# Designing a minibinder against a DUF4258 protein

One tryptophan stood out at this binding site, set in a loop among lysines and arginines. It belonged to our target, a bacterial DUF4258 domain-containing protein, possibly represented here by a single domain. The structures and binding effects that follow, however believable, were all computed and never measured.

The target: MNGKRKVLIASTFKTQRKESFFLRDMGNREVIEQIREKLREKKYRLSLHSQKRMDKRRILFSEVEYVISTGKIIESYPDDKPFPSYLILGDTYQKKPLYVLCALGEDMVHIITVHWMDPKKWLDPETRRERRYE

The starting 84-residue minibinder: DDSMIAILIADEDVSDDIIYEVFMEADALRFFVSEHGDDEEIDDLIESLVELLKKNDIDLIIDADDFNFSYDADSGNFSFKIKQ

Predicted starting complex, target first:
Amino acid sequence: MNGKRKVLIASTFKTQRKESFFLRDMGNREVIEQIREKLREKKYRLSLHSQKRMDKRRILFSEVEYVISTGKIIESYPDDKPFPSYLILGDTYQKKPLYVLCALGEDMVHIITVHWMDPKKWLDPETRRERRYE
Amino acid sequence: DDSMIAILIADEDVSDDIIYEVFMEADALRFFVSEHGDDEEIDDLIESLVELLKKNDIDLIIDADDFNFSYDADSGNFSFKIKQ
């Protein structure tokens, strides 16, 4: 082979953790504080997709910061590779639900995507509508 | 549920930053398909992902519960299919 090639694998497994409820709840509280600390230290990166979506949907980074600082983790993917990821839900200052998907790296938080609540996809901010196959 | 495995093949000199960007885009794709994202939003994301893969000569295969995606760097072709 001319030049060396590398093979890398990423994976996500939605909420299949067998931890006790207490340990999972304690872990999420610790995780969100780690995310907040990295944000305060400016140790974050926006994906290209997140940046484009924020521009297109008129989402300010100050709204993302506010939601992370005041919101909560509603979905956890602790076995995701290369880094565990978490869906954070909170209200902006204008009381609009905003979803922020983050990966927690060793050095940085990676903001994977950000979006407003779409009532066609969510029954309420914490409850997804069932997928319909047509 | 929303499980996904993504396999990436690239030259050794492709930076880790680009690799992480590809994996973040793959995870965003999984997230939007599972939320029944707008077709235009999914199409925009796929276009951005294909452009990134093409620019860096990267092969990518995603096998997820809800969809399959592949990009072949040699041909420049991609495939995206929602699982019914």

In the starting model, the binder's first strand paired with the target's backbone around Leu8 to Thr12. Its first helix lay across the target's sheet, and its second faced a basic helix. A script chose the replacements, making each variant from the best design so far, the incumbent.

## 1. p.Glu35Arg

Our first variant, p.Glu35Arg, underperformed in silico. The binder's loop residue Glu35 had rested against target Lys121 and that tryptophan, Trp122, and formed a salt bridge with Arg128. Reversing its charge may have been too costly in this design, though no reliable pose emerged to show it.

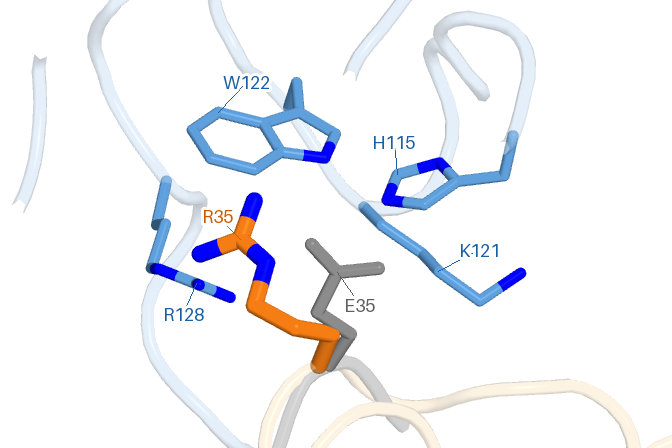
The p.Glu35Arg replacement overlaid on the incumbent's pose, with the old side chain gray, the new one orange, and target Lys121, Trp122 and Arg128 blue. Only one of the repeated predictions is pictured each time, with dashes for its possible hydrogen bonds; the discussion ignores those that don't recur across predictions.

## 2. p.Ala28Phe

With p.Ala28Phe, predicted binding was weaker. Ala28, in the binder's first helix, had sat against target His49. The variant could not be placed with confidence, perhaps because a phenyl ring needed more room than the methyl group had occupied.

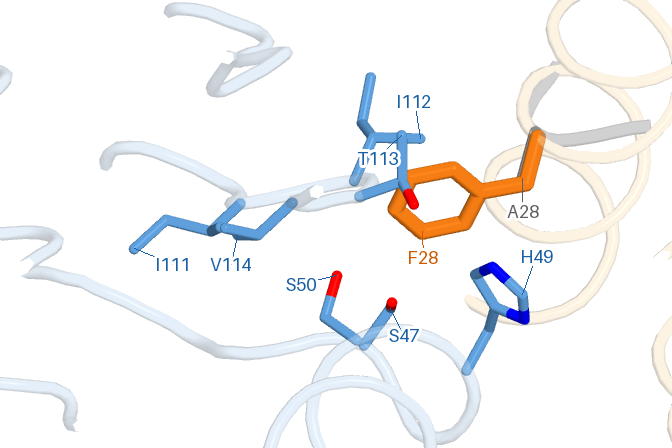
The p.Ala28Phe replacement on the incumbent's pose, near target His49, Ile112 and Thr113.

## 3. p.Asp44Glu

Next came p.Asp44Glu, which left predicted binding about the same. Both acids reached from the binder's second helix to form a salt bridge with target Lys56, although binder Glu41 stopped packing against target Arg57. Either length apparently served, and we kept the incumbent.

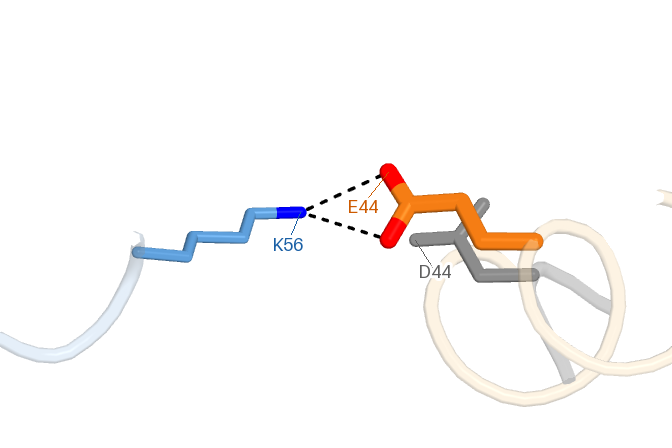
The p.Asp44Glu replacement beside target Lys56.

## 4. p.Ala10Ser

The p.Ala10Ser variant underperformed in silico. The binder's Ala10, in a loop, had shared a backbone hydrogen bond with target Lys6. Serine could make that bond too, so the old contact did not explain the loss, and the new pose was too uncertain to help.

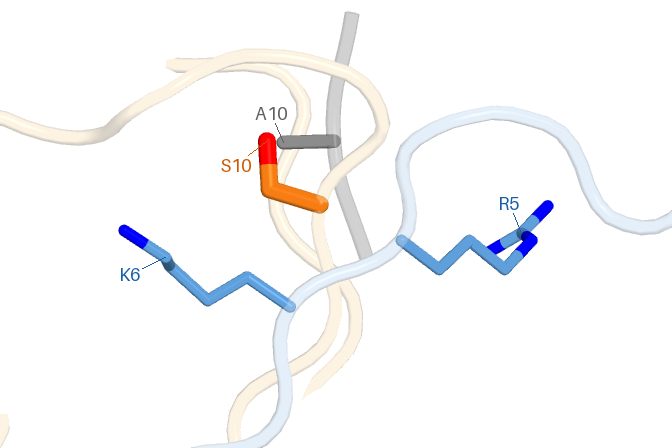
The p.Ala10Ser replacement near target Arg5 and Lys6.

## 5. p.Glu35Arg + p.Ser48Asp + p.Asp57Gly

Combining p.Glu35Arg + p.Ser48Asp + p.Asp57Gly weakened predicted binding. Besides Glu35's bridge to target Arg128, this involved Ser48 in the second helix, hydrogen-bonded to target Lys52, and loop residue Asp57, which grazed target Arg5. No dependable pose resulted. The arginine had already underperformed alone, so we learned little about its companions.

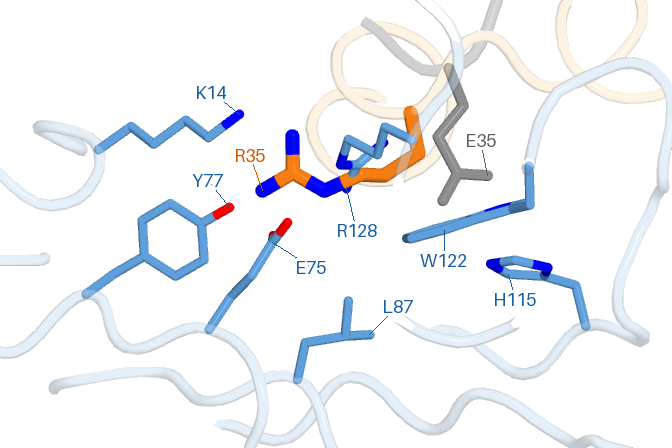
The p.Glu35Arg replacement on the incumbent's pose, near target His115, Trp122 and Arg128.

## 6. p.Arg30Leu

In silico, p.Arg30Leu ran level with the incumbent and was not adopted. Leucine packed from the first helix against target Thr12, as arginine had, while binder Phe32 lost touch with target Thr113. That Thr12 contact seemed to need no charge.

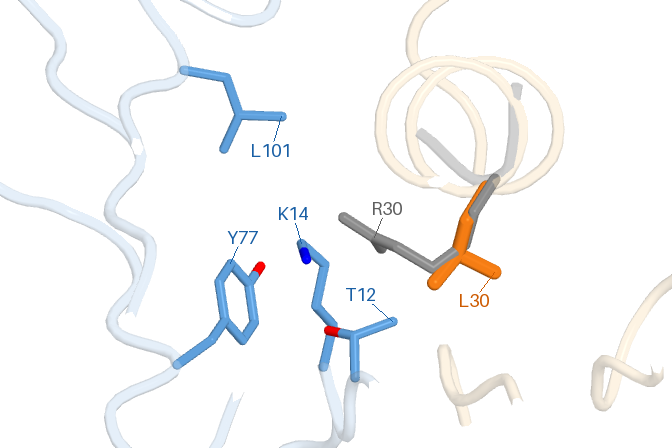
The p.Arg30Leu replacement with target Thr12, Lys14 and Tyr77.

## 7. p.Leu8Arg + p.Asp59Gly

Predicted binding fell with p.Leu8Arg + p.Asp59Gly. The binder's Leu8 had paired backbones with the target's own Leu8, and Asp59, on the second strand, had bridged to target Arg5. The pose became uncertain. Added positive charge near a basic segment, a lost salt bridge or a strand loosened by glycine could each have contributed.

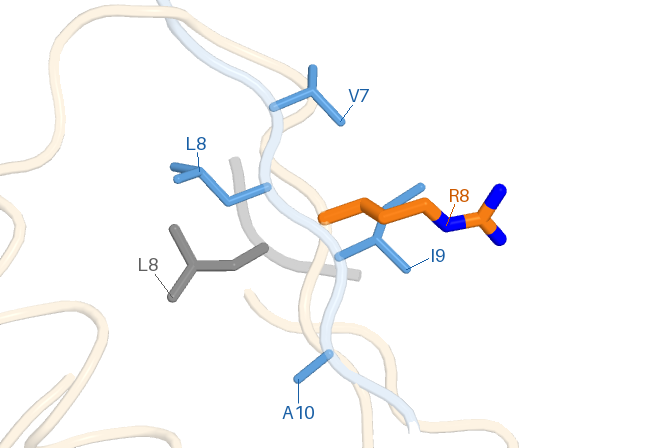
The p.Leu8Arg replacement on the incumbent's pose, alongside target Val7, Leu8, Ile9 and Ala10.

## 8. p.Ile9Trp + p.Phe23Tyr + p.Asp59Arg

The combination p.Ile9Trp + p.Phe23Tyr + p.Asp59Arg underperformed in silico. The binder's Ile9 and Asp59 had both engaged target Arg5, while Phe23, in the first helix, had nestled against target Leu8, Ile9, Ala10 and Pro82. Without a trustworthy pose, we could not distinguish bulk or repulsion near Arg5 from a hydroxyl in a nonpolar patch.

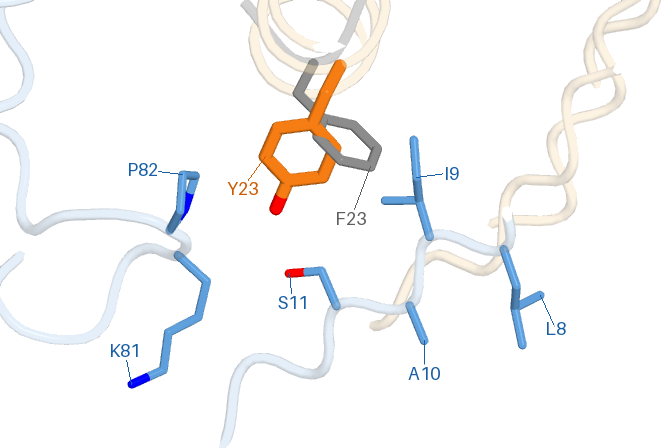
The p.Phe23Tyr replacement among target Leu8, Ile9, Ala10 and Pro82.

## 9. p.Phe31Tyr

With p.Phe31Tyr, predicted binding was far stronger, and this variant became the incumbent. Phe31, in the binder's first helix, had packed against target Leu87, Leu101, Thr113 and His115. Tyrosine kept all of that and added a hydrogen bond to His115. The likely lesson was that a hydroxyl pays when it finds a partner and the ring keeps its seat.

Elsewhere, binder Ser3 gained a hydrogen bond to the backbone of target Lys14, and binder Met24 traded target Ser47 for Ala103.

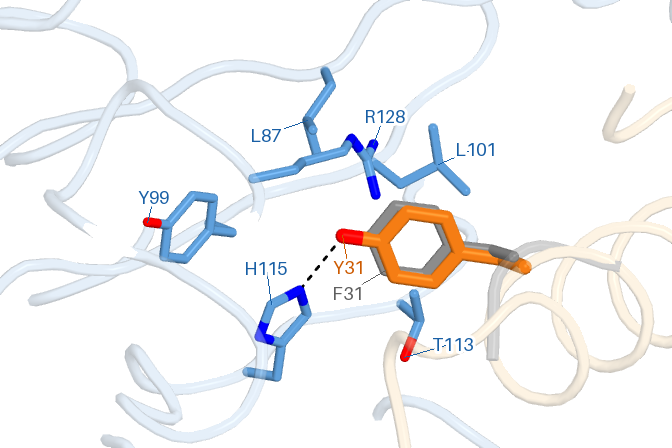
The p.Phe31Tyr replacement among target Leu87, Leu101, Thr113 and His115.

## 10. p.Ala6Tyr + p.Ala10Tyr + p.Glu12Gln

We then saw p.Ala6Tyr + p.Ala10Tyr + p.Glu12Gln underperform heavily in silico. The binder's Ala6, Ala10 and Glu12, along the first strand and following loop, had made backbone hydrogen bonds with target Ala10, Lys6 and Lys4, respectively. Large rings might have crowded that pairing, but no convincing pose was available to check.

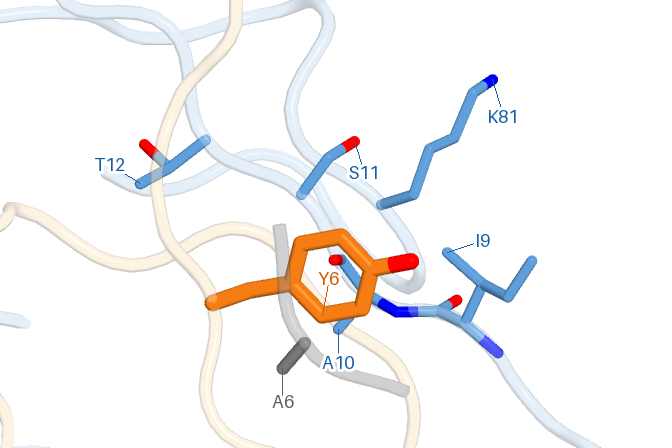
The p.Ala6Tyr replacement on the incumbent's pose, near target Ala10, Ser11 and Thr12.

## 11. p.Met24Phe + p.Gly37Glu

For p.Met24Phe + p.Gly37Glu, predicted binding was much weaker. Met24, in the binder's first helix, had leaned on target Ala103, His110 and Ile112, whereas Gly37 only brushed target Lys121. The pose was unresolved. Glycine allows unusual backbone angles, so replacing it may have strained its loop, but neither replacement was isolated.

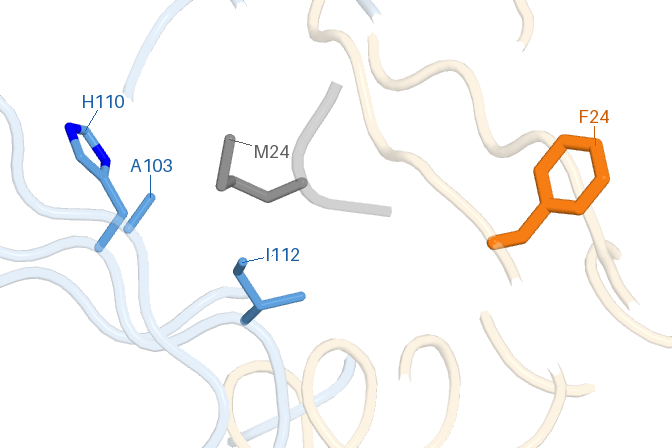
The p.Met24Phe replacement on the incumbent's pose, against target Ala103, His110 and Ile112.

## 12. p.Ala10Arg + p.Phe23Trp + p.Glu40Gln

The p.Ala10Arg + p.Phe23Trp + p.Glu40Gln variant underperformed by a wide margin in silico. It put a positive charge beside target Lys6, enlarged the ring against target Leu8 and Pro82, and neutralized a second-helix acid that had bridged to target Lys56. Any of these could explain the lack of a settled pose.

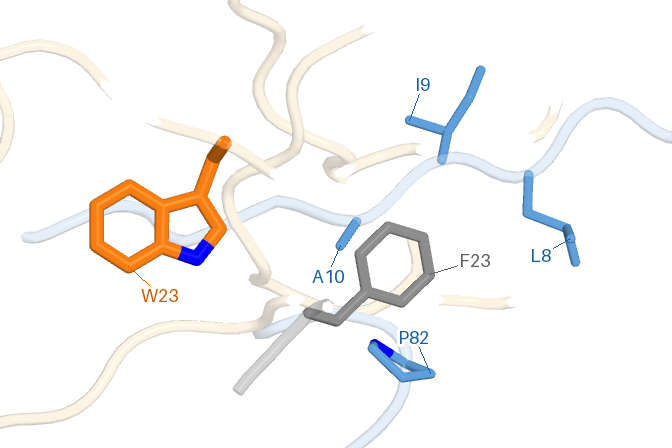
The p.Phe23Trp replacement on the incumbent's pose, near target Leu8, Ile9, Ala10 and Pro82.

## 13. p.Met4Phe + p.Tyr31Asn + p.Asp59Ser

Predicted binding dropped sharply with p.Met4Phe + p.Tyr31Asn + p.Asp59Ser. The binder's Met4 had paired with and packed against target Thr12, and Asp59 had bridged to target Arg5. Asparagine was probably too short to reproduce Tyr31's packing and its bond to target His115, though a doubtful pose and the accompanying replacements left the cause open.

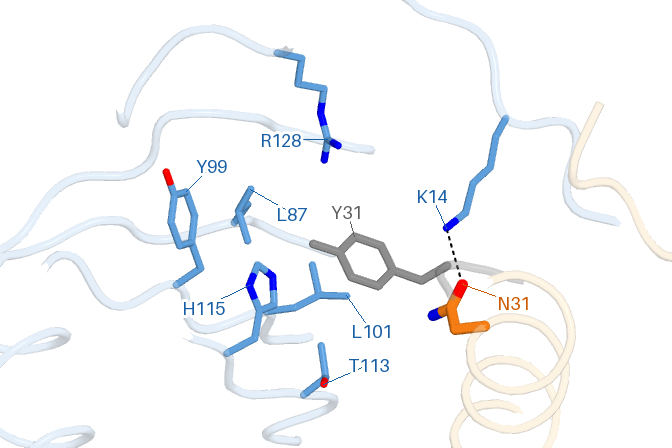
The p.Tyr31Asn replacement near target Leu87, Leu101, Thr113 and His115.

## 14. p.Ile19Phe + p.Tyr31Trp + p.Leu45Phe

With p.Ile19Phe + p.Tyr31Trp + p.Leu45Phe, predicted binding was far weaker. In the binder's helices, Ile19 had touched target Lys6 and Leu8, and Leu45 had touched target His49. Every side chain grew, and the hydroxyl that bonded to target His115 disappeared. Overpacking was plausible, but the complex could not be modelled with confidence.

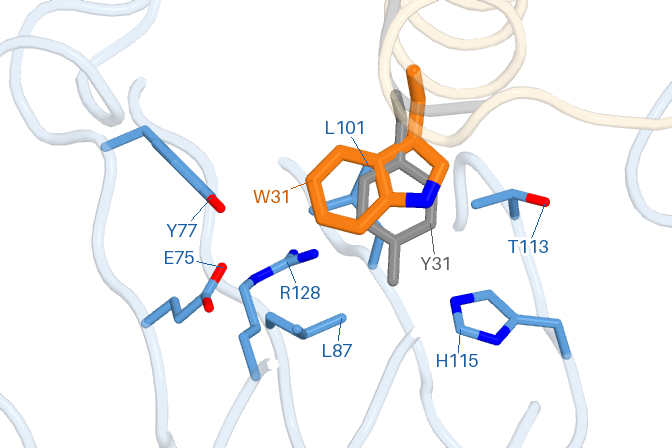
The p.Tyr31Trp replacement near target Tyr77, Leu87, Leu101 and His115.

## 15. p.Asp2Glu + p.Ala10Tyr + p.Glu21Gln

In silico, p.Asp2Glu + p.Ala10Tyr + p.Glu21Gln greatly underperformed. The binder's Asp2 had rested on target Lys14. Glu21, in the first helix, had bridged to target Arg45 and hydrogen-bonded to the backbone of target Leu48. Losing that charge, or replacing Ala10 beside target Lys6, may have hurt, but the pose was too unreliable to say.

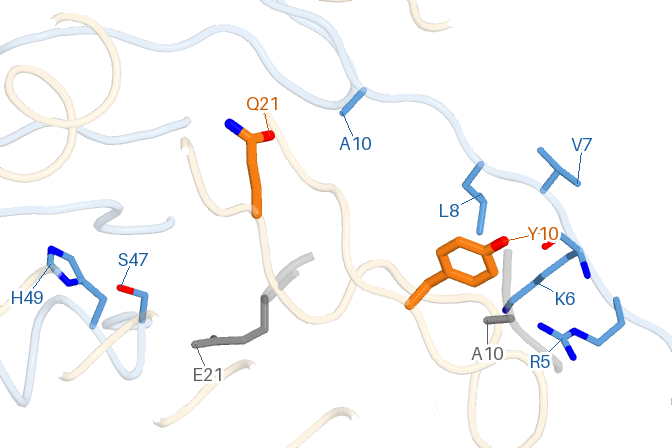
The p.Ala10Tyr and p.Glu21Gln replacements on the incumbent's pose, with target Arg5, Lys6, Ser47 and His49.

## 16. p.Ile5Thr + p.Met24Phe + p.Asp27Asn

The p.Ile5Thr + p.Met24Phe + p.Asp27Asn variant outperformed in silico and became the incumbent. Position 5, on the binder's first strand, only skimmed the target before and after. Phe24 kept target His110 and Ile112, left Ala103, and reached Pro82 and Phe83. In the same helix, Asp27 had sat near a like charge, target Asp80. Neutral Asn27 packed against that acid and hydrogen-bonded to the backbone of target Lys81.

Binder Arg30 also gained a salt bridge to Asp80, while binder Ser3 and Glu12 lost hydrogen bonds to target Lys14 and Lys6. Relieved repulsion and broader packing both made sense, but the credit belonged to the set. Unlike in variant 11, Phe24 here came with Gly37 intact.

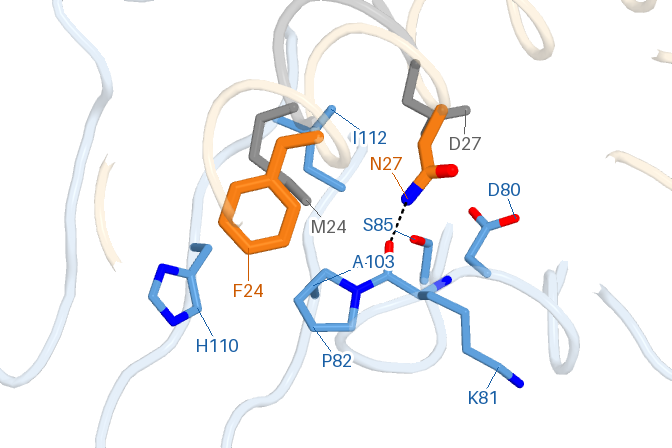
The p.Met24Phe and p.Asp27Asn replacements near target Asp80, Lys81, Pro82, His110 and Ile112.

## 17. p.Glu35Arg + p.Asp38Tyr

Predicted binding was stronger with p.Glu35Arg + p.Asp38Tyr, and both replacements were kept. In the binder's loop, Arg35 gave up the salt bridge to target Arg128 and packed against it despite their like charges. Tyr38 made no steady target contact, but it removed an acid that had lain near target Asp118.

Binder His36 now packed against target Lys121 and hydrogen-bonded to its backbone, and binder Arg30 met target Tyr77. Binder Glu40 lost its bridge to target Lys56. Since Arg35 alone had underperformed in the starting design, the gain may have depended on Tyr38 or on the replacements adopted since.

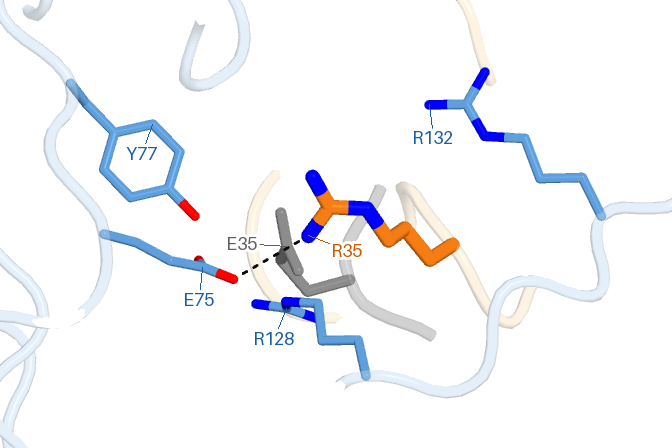
The p.Glu35Arg replacement with target Glu75, Tyr77, Arg128 and Arg132.

## The resulting design

Variant 17 was the best overall, with a confidently modelled interface and far stronger predicted binding than the start. It carried p.Ile5Thr + p.Met24Phe + p.Asp27Asn + p.Phe31Tyr + p.Glu35Arg + p.Asp38Tyr.

Its sequence: DDSMTAILIADEDVSDDIIYEVFFEANALRYFVSRHGYDEEIDDLIESLVELLKKNDIDLIIDADDFNFSYDADSGNFSFKIKQ

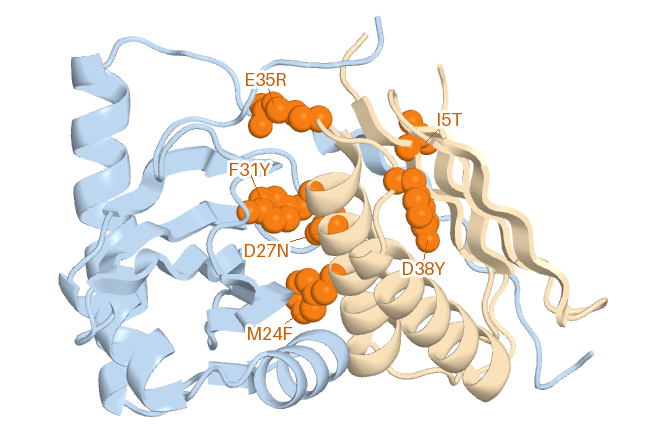
The final complex, with the target pale blue, the binder pale orange, and side chains that differ from the start as orange spheres.

## What this target wanted

The predictions favored an aromatic face on the binder's first helix. The clearest case was tyrosine at position 31, packed against target Leu87 and Leu101 and hydrogen-bonded to His115. Binder Tyr20, Phe23 and Phe24 gathered around target Pro82, with Phe24 also covering His110 and Ile112, while binder Phe32 met target Arg53, Thr113 and His115.

Around that core, the favored design matched charges locally. Binder Asp17, Asp39, Glu41 and Asp44 faced target Arg45, Lys121, the Arg53 and Arg57 pair, and Lys56, respectively. Near target Asp80, it used neutral Asn27 and basic Arg30. Arginine at position 35 was favored only in combination.

The predictions argued against a bulky residue at binder position 28 and against serine at position 10. More tentatively, because the evidence came from combined replacements, they discouraged larger residues at positions 6, 10 and 23, removing the acid at position 59, and exchanging Tyr31 for asparagine or tryptophan.